Scientist: The target is a DUF4372 domain-containing protein, known from marine sediment metagenome sequence; the chain here may be just one domain of it. The binder is a 93-residue minibinder. These are the two starting sequences.
Target: MSATSGRRYAKRITRQLYQNMDRSLSKVQGLHETFDDGRHSKHLELLALIGMMQLQVQGCVCAFYRHAWGDEPSDWYADVGPQH
Starting binder: MDLEELVKEVKEDPEFKKEVKEILKELDEQISELLKILLKIFSKDDDEMEDDEILEKMKKGDSDDPGLVKFLAKEIEKLIKKRDIIKKILEND

A model of the two together, with the target as the first chain:
Amino acid sequence: MSATSGRRYAKRITRQLYQNMDRSLSKVQGLHETFDDGRHSKHLELLALIGMMQLQVQGCVCAFYRHAWGDEPSDWYADVGPQH
Amino acid sequence: MDLEELVKEVKEDPEFKKEVKEILKELDEQISELLKILLKIFSKDDDEMEDDEILEKMKKGDSDDPGLVKFLAKEIEKLIKKRDIIKKILEND
């Protein structure tokens, strides 16, 4: 695969990865809300650790995407869903 | 963090344990996909490498942008260590 073709494919896949992580983060947030009742502090500790890991992965994706293509995250959703 | 207490709480709540395992599997897949994308962009090597091989190659800085690659490899290594801690918590019965 040529370098130019591989970079365009990687750009699209990287953007999709960032977007899919929002859904995964929402799952963790939902569980956090379920157990945020003053009686499940250890559940919340584990969920916080996982949430920090998810945000760290998103940060790596963002830093890489910005470096490779110069785009900001606000532009990444322009190619998907309804554009008005 | 008290690991023994976390192991106890997870063992006593199998539905929570199941949900966390599924989320961790998704996260592990996301880390692996990121590593493969980085390999395609920075290394120009064959993308049939295993995650451990990709990570070790990135840490050596053999790429077009070795500073960024080394930084990302270190961040991902920290993530893998945290993932392994969580795996031990979930698997410690």
What does the site look like?

Colleague: It is helical and mostly greasy. One stretch of the target runs from G6 to F35 and offers I13, L17, V28 and L31. Another, from K42 to H67 and just beyond, offers L46, L49, M53, V57, C60 and F64. Charged and polar residues such as K27, K42, H43 and H67 are scattered among them. The binder's helix 2 supplies much of the contact, with F16, I37, I41 and F42 all on the target. Helix 4 adds L68, L72 and L79, while helix 1 reaches K42 through E5, L6 and E9.

Scientist: How far can these structures and outcomes be trusted?

Colleague: As computed results only. The structures are models, and every verdict on binding comes from a predicted interface score, not from a measurement.

Scientist: Start on helix 4, where E75 rests against the target's C60. Weaker or stronger: the binder with E75Q?

Colleague: Neither, by the prediction. Q75 still rests against C60. The swap removes a negative charge but keeps a side chain of similar size, and since E75 has no charged partner on the target, there is probably little to lose. The starting design stays the current lead.

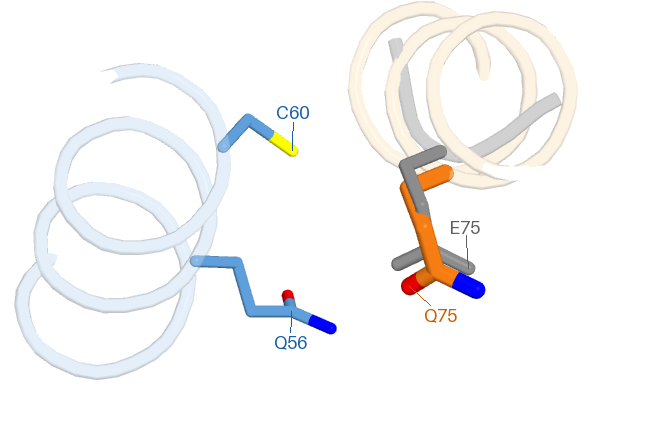
Close-up of E75Q, with the old side chain in gray, the new one in orange and the target's Q56 and C60 in blue. Dashes in these pictures mark polar contacts in a single prediction; the text counts only contacts that most of the models share.

Scientist: The next step is on helix 2, where K40 lies near the target's Y9. Does K40E reduce binding to the target?

Colleague: No, predicted binding holds. K40 makes only a glancing contact with Y9, and E40 makes no lasting one. Reversing the charge therefore disturbs little, probably because this side chain contributes little to begin with. A few contacts shift elsewhere, with L34 moving from V61 to C60, but they don't change the verdict. The starting design remains the lead.

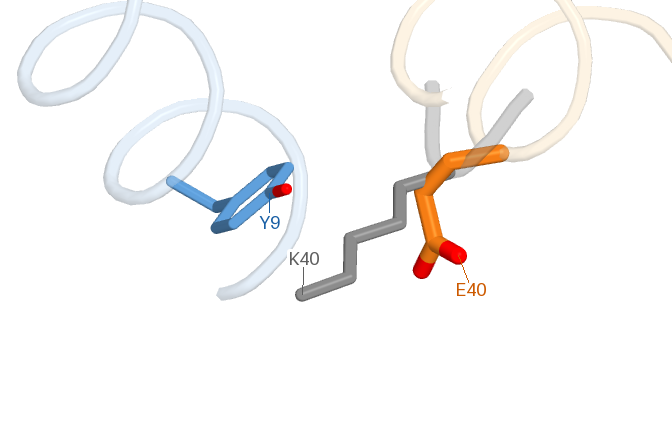
Close-up of K40E, with the target's Y9.

Scientist: Back on helix 4, L68 sits against the target's H67. Will L68F let the binder engage the target more strongly?

Colleague: Yes, more strongly, according to the prediction, and by a plain margin. L68 touches only H67, while F68 touches both H67 and F64. The likely reason is size and aromatic character: a larger, flat ring suits a patch made of a phenylalanine and a histidine. Contacts in helix 1 and around I86 also rearrange, so the ring may not be the whole story. L68F is carried forward as the current lead.

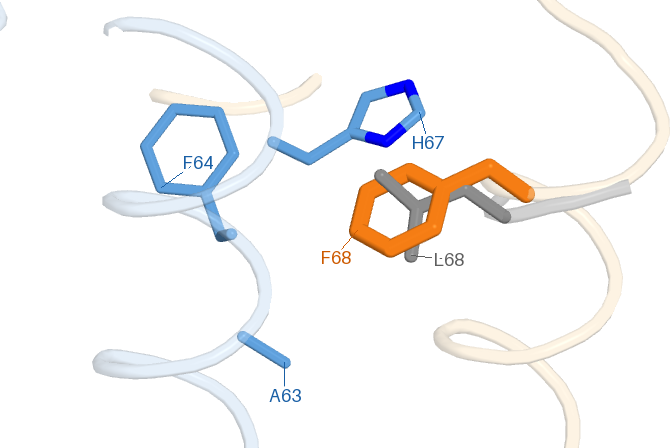
Close-up of L68F, with the target's A63, F64 and H67.

Scientist: With F68 in place, turn to I41 on helix 2, which touches the target's R7, A10 and F64. Would I41T be a gain or a loss for binding to the target?

Colleague: Neither one, as predicted. T41 keeps its contact with F64 but gives up R7 and A10, as expected from a smaller, more polar side chain. The lost contacts would suggest a cost, and they don't explain why none appears. The lead keeps I41.

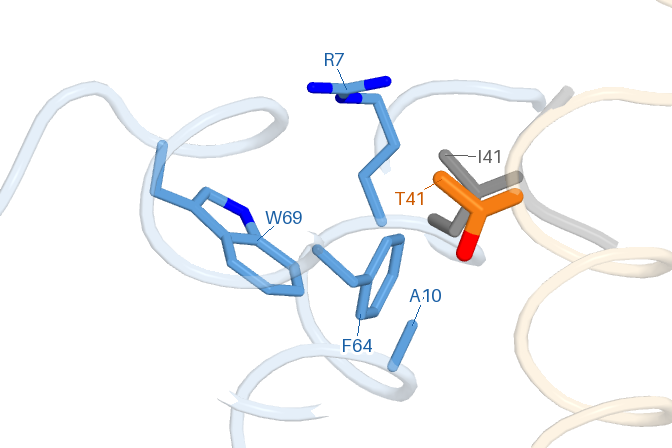
Close-up of I41T, with the target's R7, A10, F64 and W69.

Scientist: F16, near the start of helix 2, sits among the target's F35, H43, L46 and L47. Weaker or stronger: the binder with F16W?

Colleague: Neither; the model ranks the two about level. W16 touches the same target residues as F16 did. Both are large aromatic side chains, so the pocket probably accepts the bulkier one without gaining from it. Nearby, V20 loses its contact with I50. The lead keeps F16.

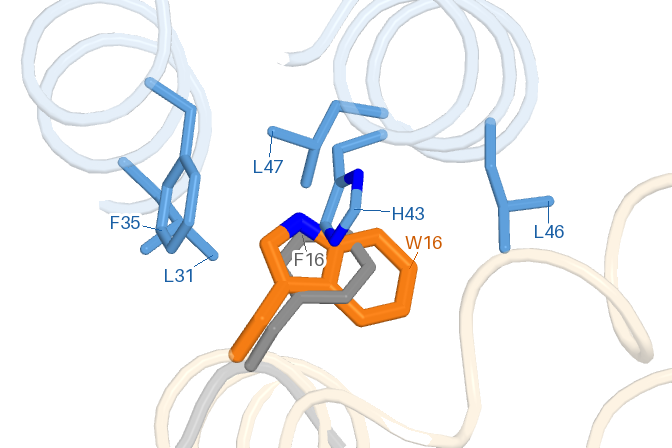
Close-up of F16W, with the target's L31, F35, H43, L46 and L47.

Scientist: Now I86, toward the end of helix 4. In the current lead it rests on the target's M53. Does I86M reduce binding to the target?

Colleague: No, binding is predicted to hold. M86 reaches further, touching L46, L49 and I50 as well as M53. The extra contact brings no predicted gain, and the contacts don't fully say why; L3 on helix 1 does lose its hold on L49 in the same model. The swap is not carried forward.

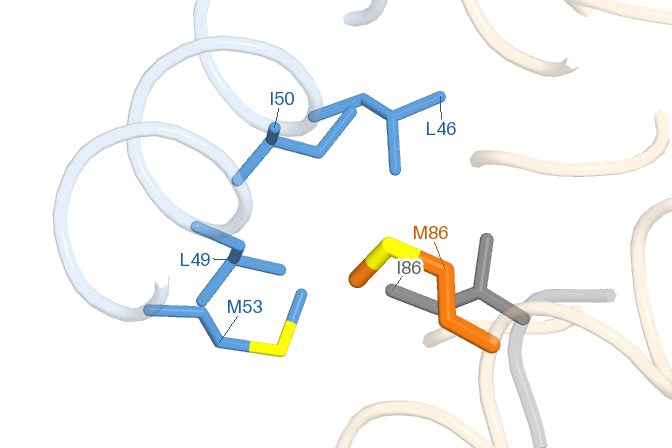
Close-up of I86M, with the target's L46, L49, I50 and M53.

Scientist: F42 is at the far end of helix 2, against the target's F64 and H67. Will F42L let the binder engage the target more strongly?

Colleague: No, less strongly, by the prediction. L42 has no lasting contact with the target, so both F64 and H67 lose a partner here. Leucine is smaller and lacks the aromatic ring, which probably leaves it short of this patch. The binder's D65 also loses its hydrogen bond to H67. The lead keeps F42.

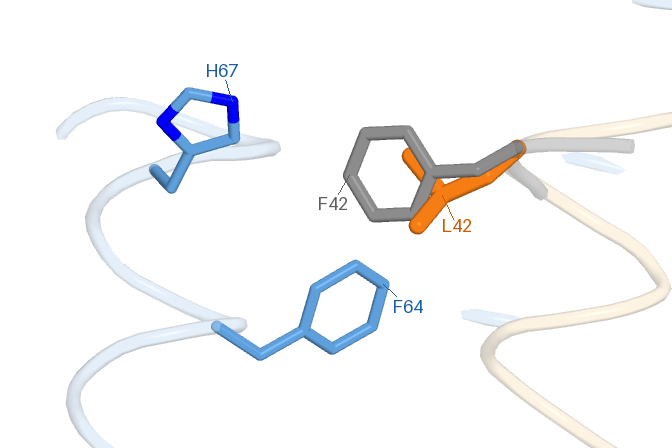
Close-up of F42L, with the target's F64 and H67.

Scientist: Return to F16, this time cutting the side chain right down. Would F16A be a gain or a loss for binding to the target?

Colleague: A loss, and a large one in the prediction. A16 still touches H43 but no longer reaches F35, L46 or L47. Alanine is probably too small to fill the space that phenylalanine and tryptophan both occupy. I23 and L24 pick up new contacts nearby, without making up for it. F16 stays in the lead.

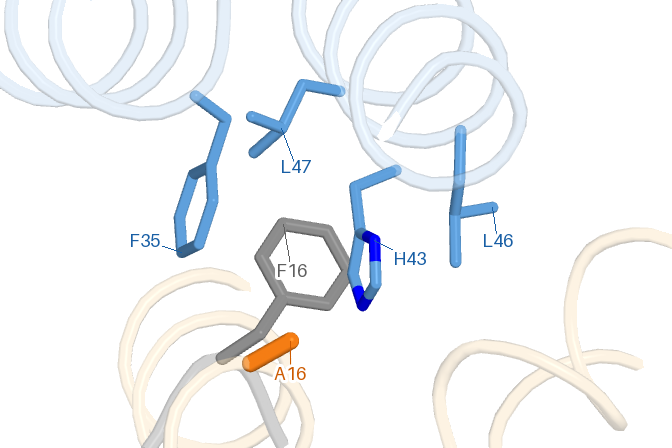
Close-up of F16A, with the target's F35, H43, L46 and L47.

Scientist: I31 sits midway along helix 2, against the target's V57. Weaker or stronger: the binder with I31N?

Colleague: Weaker, the prediction says. N31 keeps only a marginal contact with V57. A polar side chain facing a greasy valine is a poor match, which is the likely reason. Other contacts move too: F42 lets go of F64, while L3 and L6 shift on the target, so the damage may not be purely local. The lead keeps I31.

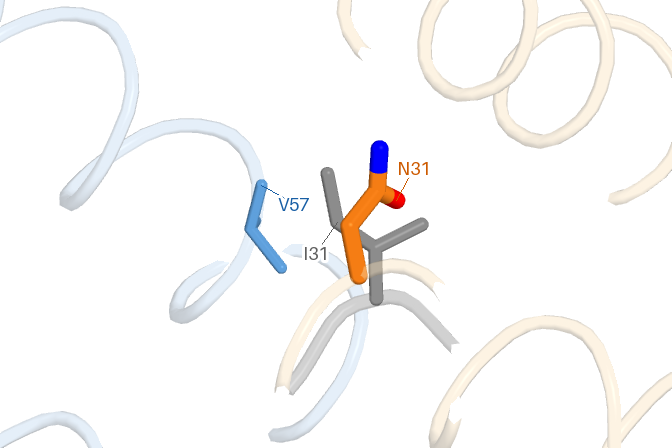
Close-up of I31N, with the target's V57.

Scientist: L38, also on helix 2, lies against the target's F64. Does L38I reduce binding to the target?

Colleague: No, the predicted binding is unchanged. I38 keeps the contact with F64. The two side chains are equally greasy and the same size, differing only in where they branch, so either probably serves. L34 and I41 gain some contacts in this model, yet the ranking doesn't move. The lead stays with L38.

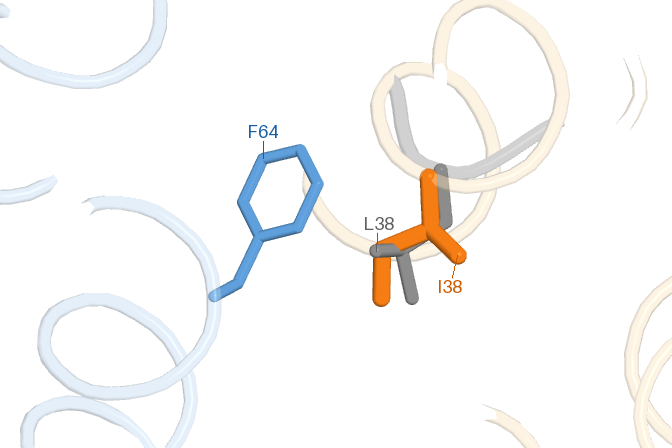
Close-up of L38I, with the target's F64.

Scientist: One more aromatic at position 16, then. Will F16Y let the binder engage the target more strongly?

Colleague: No, about as strongly, as far as the model can tell. Y16 keeps F35, H43, L46 and L47, and its side chain adds a hydrogen bond to the backbone of H43. That bond brings no visible benefit, perhaps because the aromatic ring already does most of the work. F16 remains in the lead.

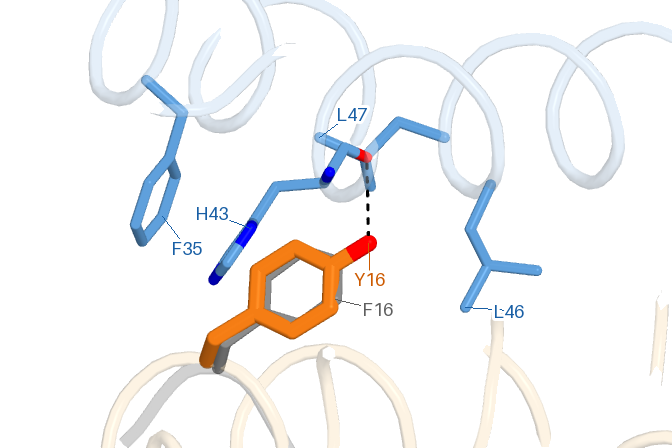
Close-up of F16Y, with the target's F35, H43, L46 and L47.

Scientist: L27 on helix 2 touches the target's Q54 and V57. Would L27I be a gain or a loss for binding to the target?

Colleague: Neither one, in the prediction. I27 keeps Q54 and trades V57 for M53. It is still a greasy side chain of the same size against a largely greasy surface, which probably explains the tie. Q30 and K82 gain hydrogen bonds to Q54 and Q56, again without a better ranking. The lead is unchanged.

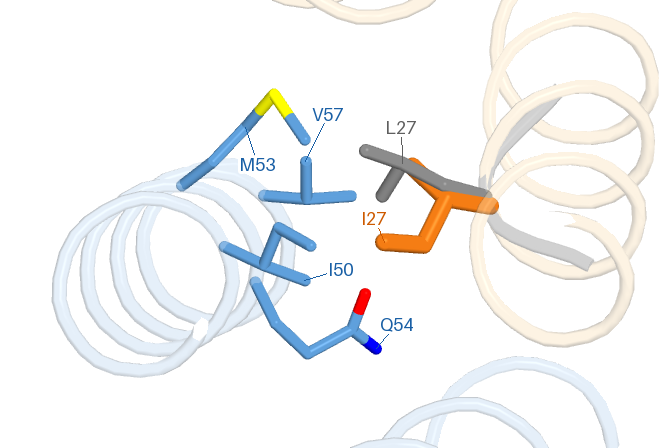
Close-up of L27I, with the target's I50, M53, Q54 and V57.

Scientist: Position 68 now holds the phenylalanine carried forward earlier, against F64 and H67. Weaker or stronger: the binder with F68Q?

Colleague: Weaker, by the model's reckoning. Q68 still touches H67 but loses F64. Glutamine is polar and has no ring, so it is probably a poor partner for the target's phenylalanine. I86 also drops its contact with M53. F68 stays.

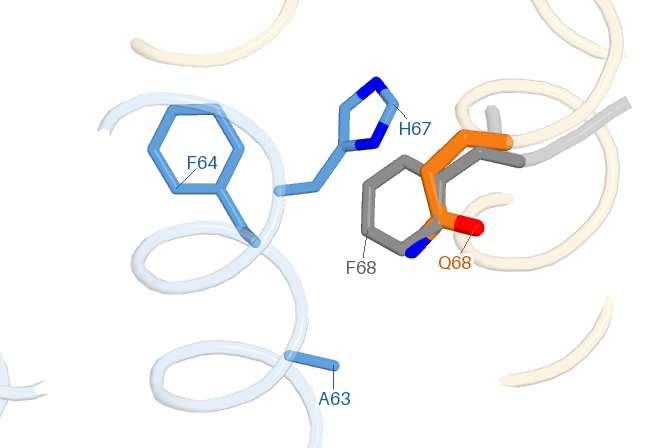
Close-up of F68Q, with the target's A63, F64 and H67.

Scientist: On helix 1, the current lead has L6 against the target's K42, E45 and L46. Does L6H reduce binding to the target?

Colleague: Yes, it is predicted to reduce it. H6 forms a hydrogen bond with E45 but no longer touches K42 or L46. Losing a greasy side chain beside L46 probably costs more than the new polar contact returns. The lead keeps L6.

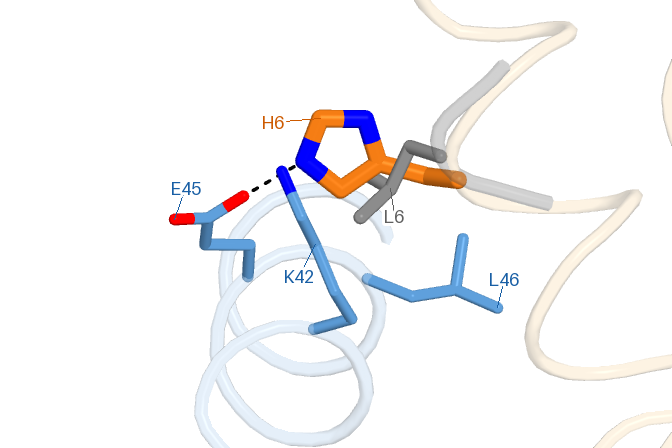
Close-up of L6H, with the target's K42, E45 and L46.

Scientist: L3 is close by on helix 1, resting on the target's L49. Will L3N let the binder engage the target more strongly?

Colleague: No, about as strongly, on the prediction. N3 has no lasting contact with the target, so L49 loses this partner. I86 now touches L49 and L46, which may compensate. L3's own contact also comes and goes between models of other swaps, a hint that it matters little. The lead keeps L3.

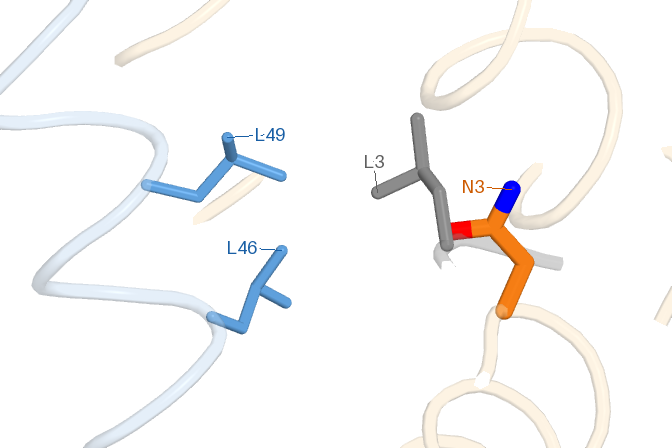
Close-up of L3N, with the target's L46 and L49.

Scientist: Move to I37, in the middle of helix 2, against the target's I13 and F64. Would I37L be a gain or a loss for binding to the target?

Colleague: A gain, and a plain one as predicted. L37 keeps I13 and F64 and adds A10 and T14. Leucine is no larger or greasier than isoleucine, so its different branching probably lets it reach more of this surface. L34 and I41 also gain contacts nearby, which may contribute. I37L joins L68F in the current lead.

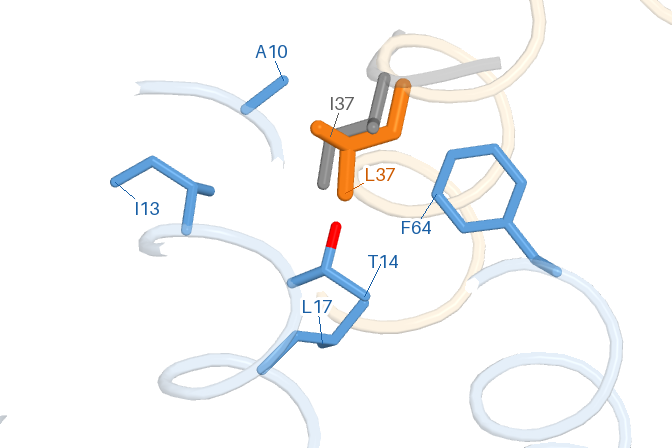
Close-up of I37L, with the target's A10, I13, T14, L17 and F64.

Scientist: The same position can test charge. Weaker or stronger: the binder with L37E?

Colleague: Weaker, and by a large margin in the prediction. E37 still touches I13 and F64 but loses A10 and T14. Placing a negative charge against such greasy residues is probably the main cost. Q30 also loses L17 and its hydrogen bond to S24. The lead keeps L37.

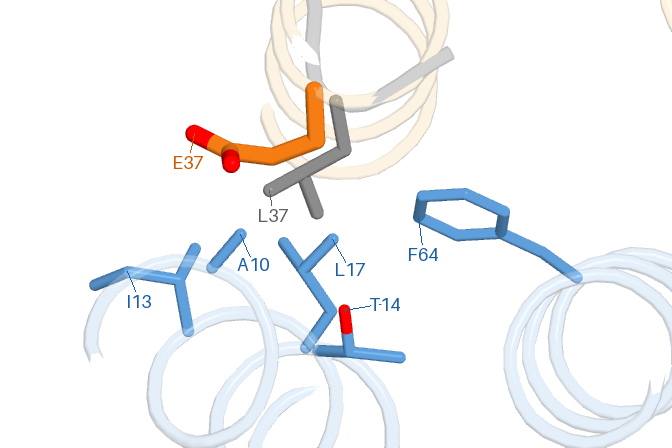
Close-up of L37E, with the target's A10, I13, T14, L17 and F64.

Scientist: Return to L6, beside K42, E45 and L46 on the target. Does L6I reduce binding to the target?

Colleague: No, predicted binding holds. I6 touches the same target residues as L6. It keeps the size and greasiness that histidine lacks, which fits the tie. F16 loses its contact with L46 in this model, with no visible penalty. The lead is unchanged.

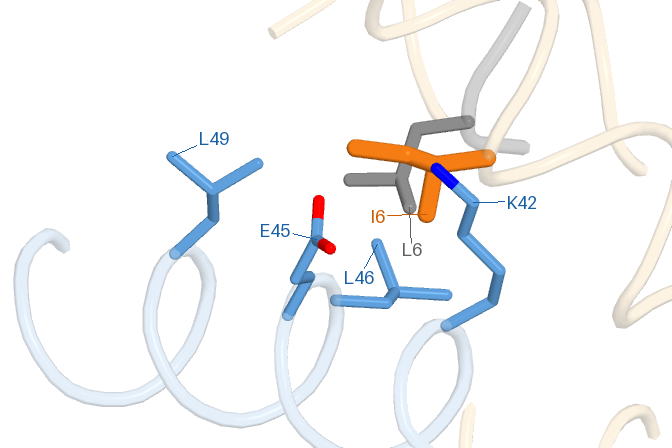
Close-up of L6I, with the target's K42, E45, L46 and L49.

Scientist: Which design stands as the overall best?

Colleague: The one carrying L68F and I37L together. It is predicted to bind far better than the starting design, and its modelled interface is confident. Whether it really binds is unknown.
Final binder: MDLEELVKEVKEDPEFKKEVKEILKELDEQISELLKLLLKIFSKDDDEMEDDEILEKMKKGDSDDPGFVKFLAKEIEKLIKKRDIIKKILEND

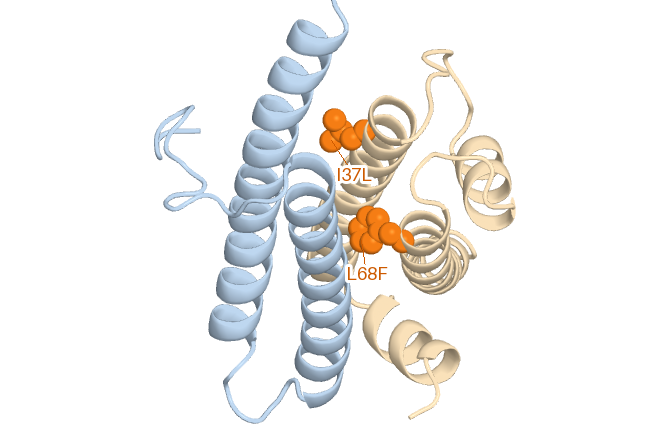
The whole final complex, with the target in pale blue, the binder in pale orange and the side chains that differ from the start as orange spheres.

Scientist: What does this target want from a binder, then?

Colleague: The predictions favor a greasy helix 2 laid along the target's helices, with aromatic rings at certain points. Position 16 wants a large aromatic side chain among F35, H43, L46 and L47: phenylalanine, tryptophan and tyrosine rank alike, and alanine fails badly. Around F64 and H67, phenylalanine is favored at both 42 and 68. Leucine is weaker at 42, and at 68 both leucine and glutamine fall short.

Position 37 wants a greasy side chain, leucine ahead of isoleucine, and a negative charge there is very costly. Position 31 should stay greasy against V57, since asparagine weakens it. Position 6 accepts leucine or isoleucine beside L46, but not histidine.

Other places are forgiving. Leucine and isoleucine are interchangeable at 27 and 38, as are isoleucine and methionine at 86. The swaps tried at 3, 40, 41 and 75 also change little, though each of those positions saw only one.

The main things to avoid are polar or charged side chains in the greasy center, and small ones where a ring fills the space. An added hydrogen bond is no guarantee of a gain, as F16Y and L6H show. The charge pairing of E26 with the target's K27 is present in the final model, but no swap tests it, so its worth remains open.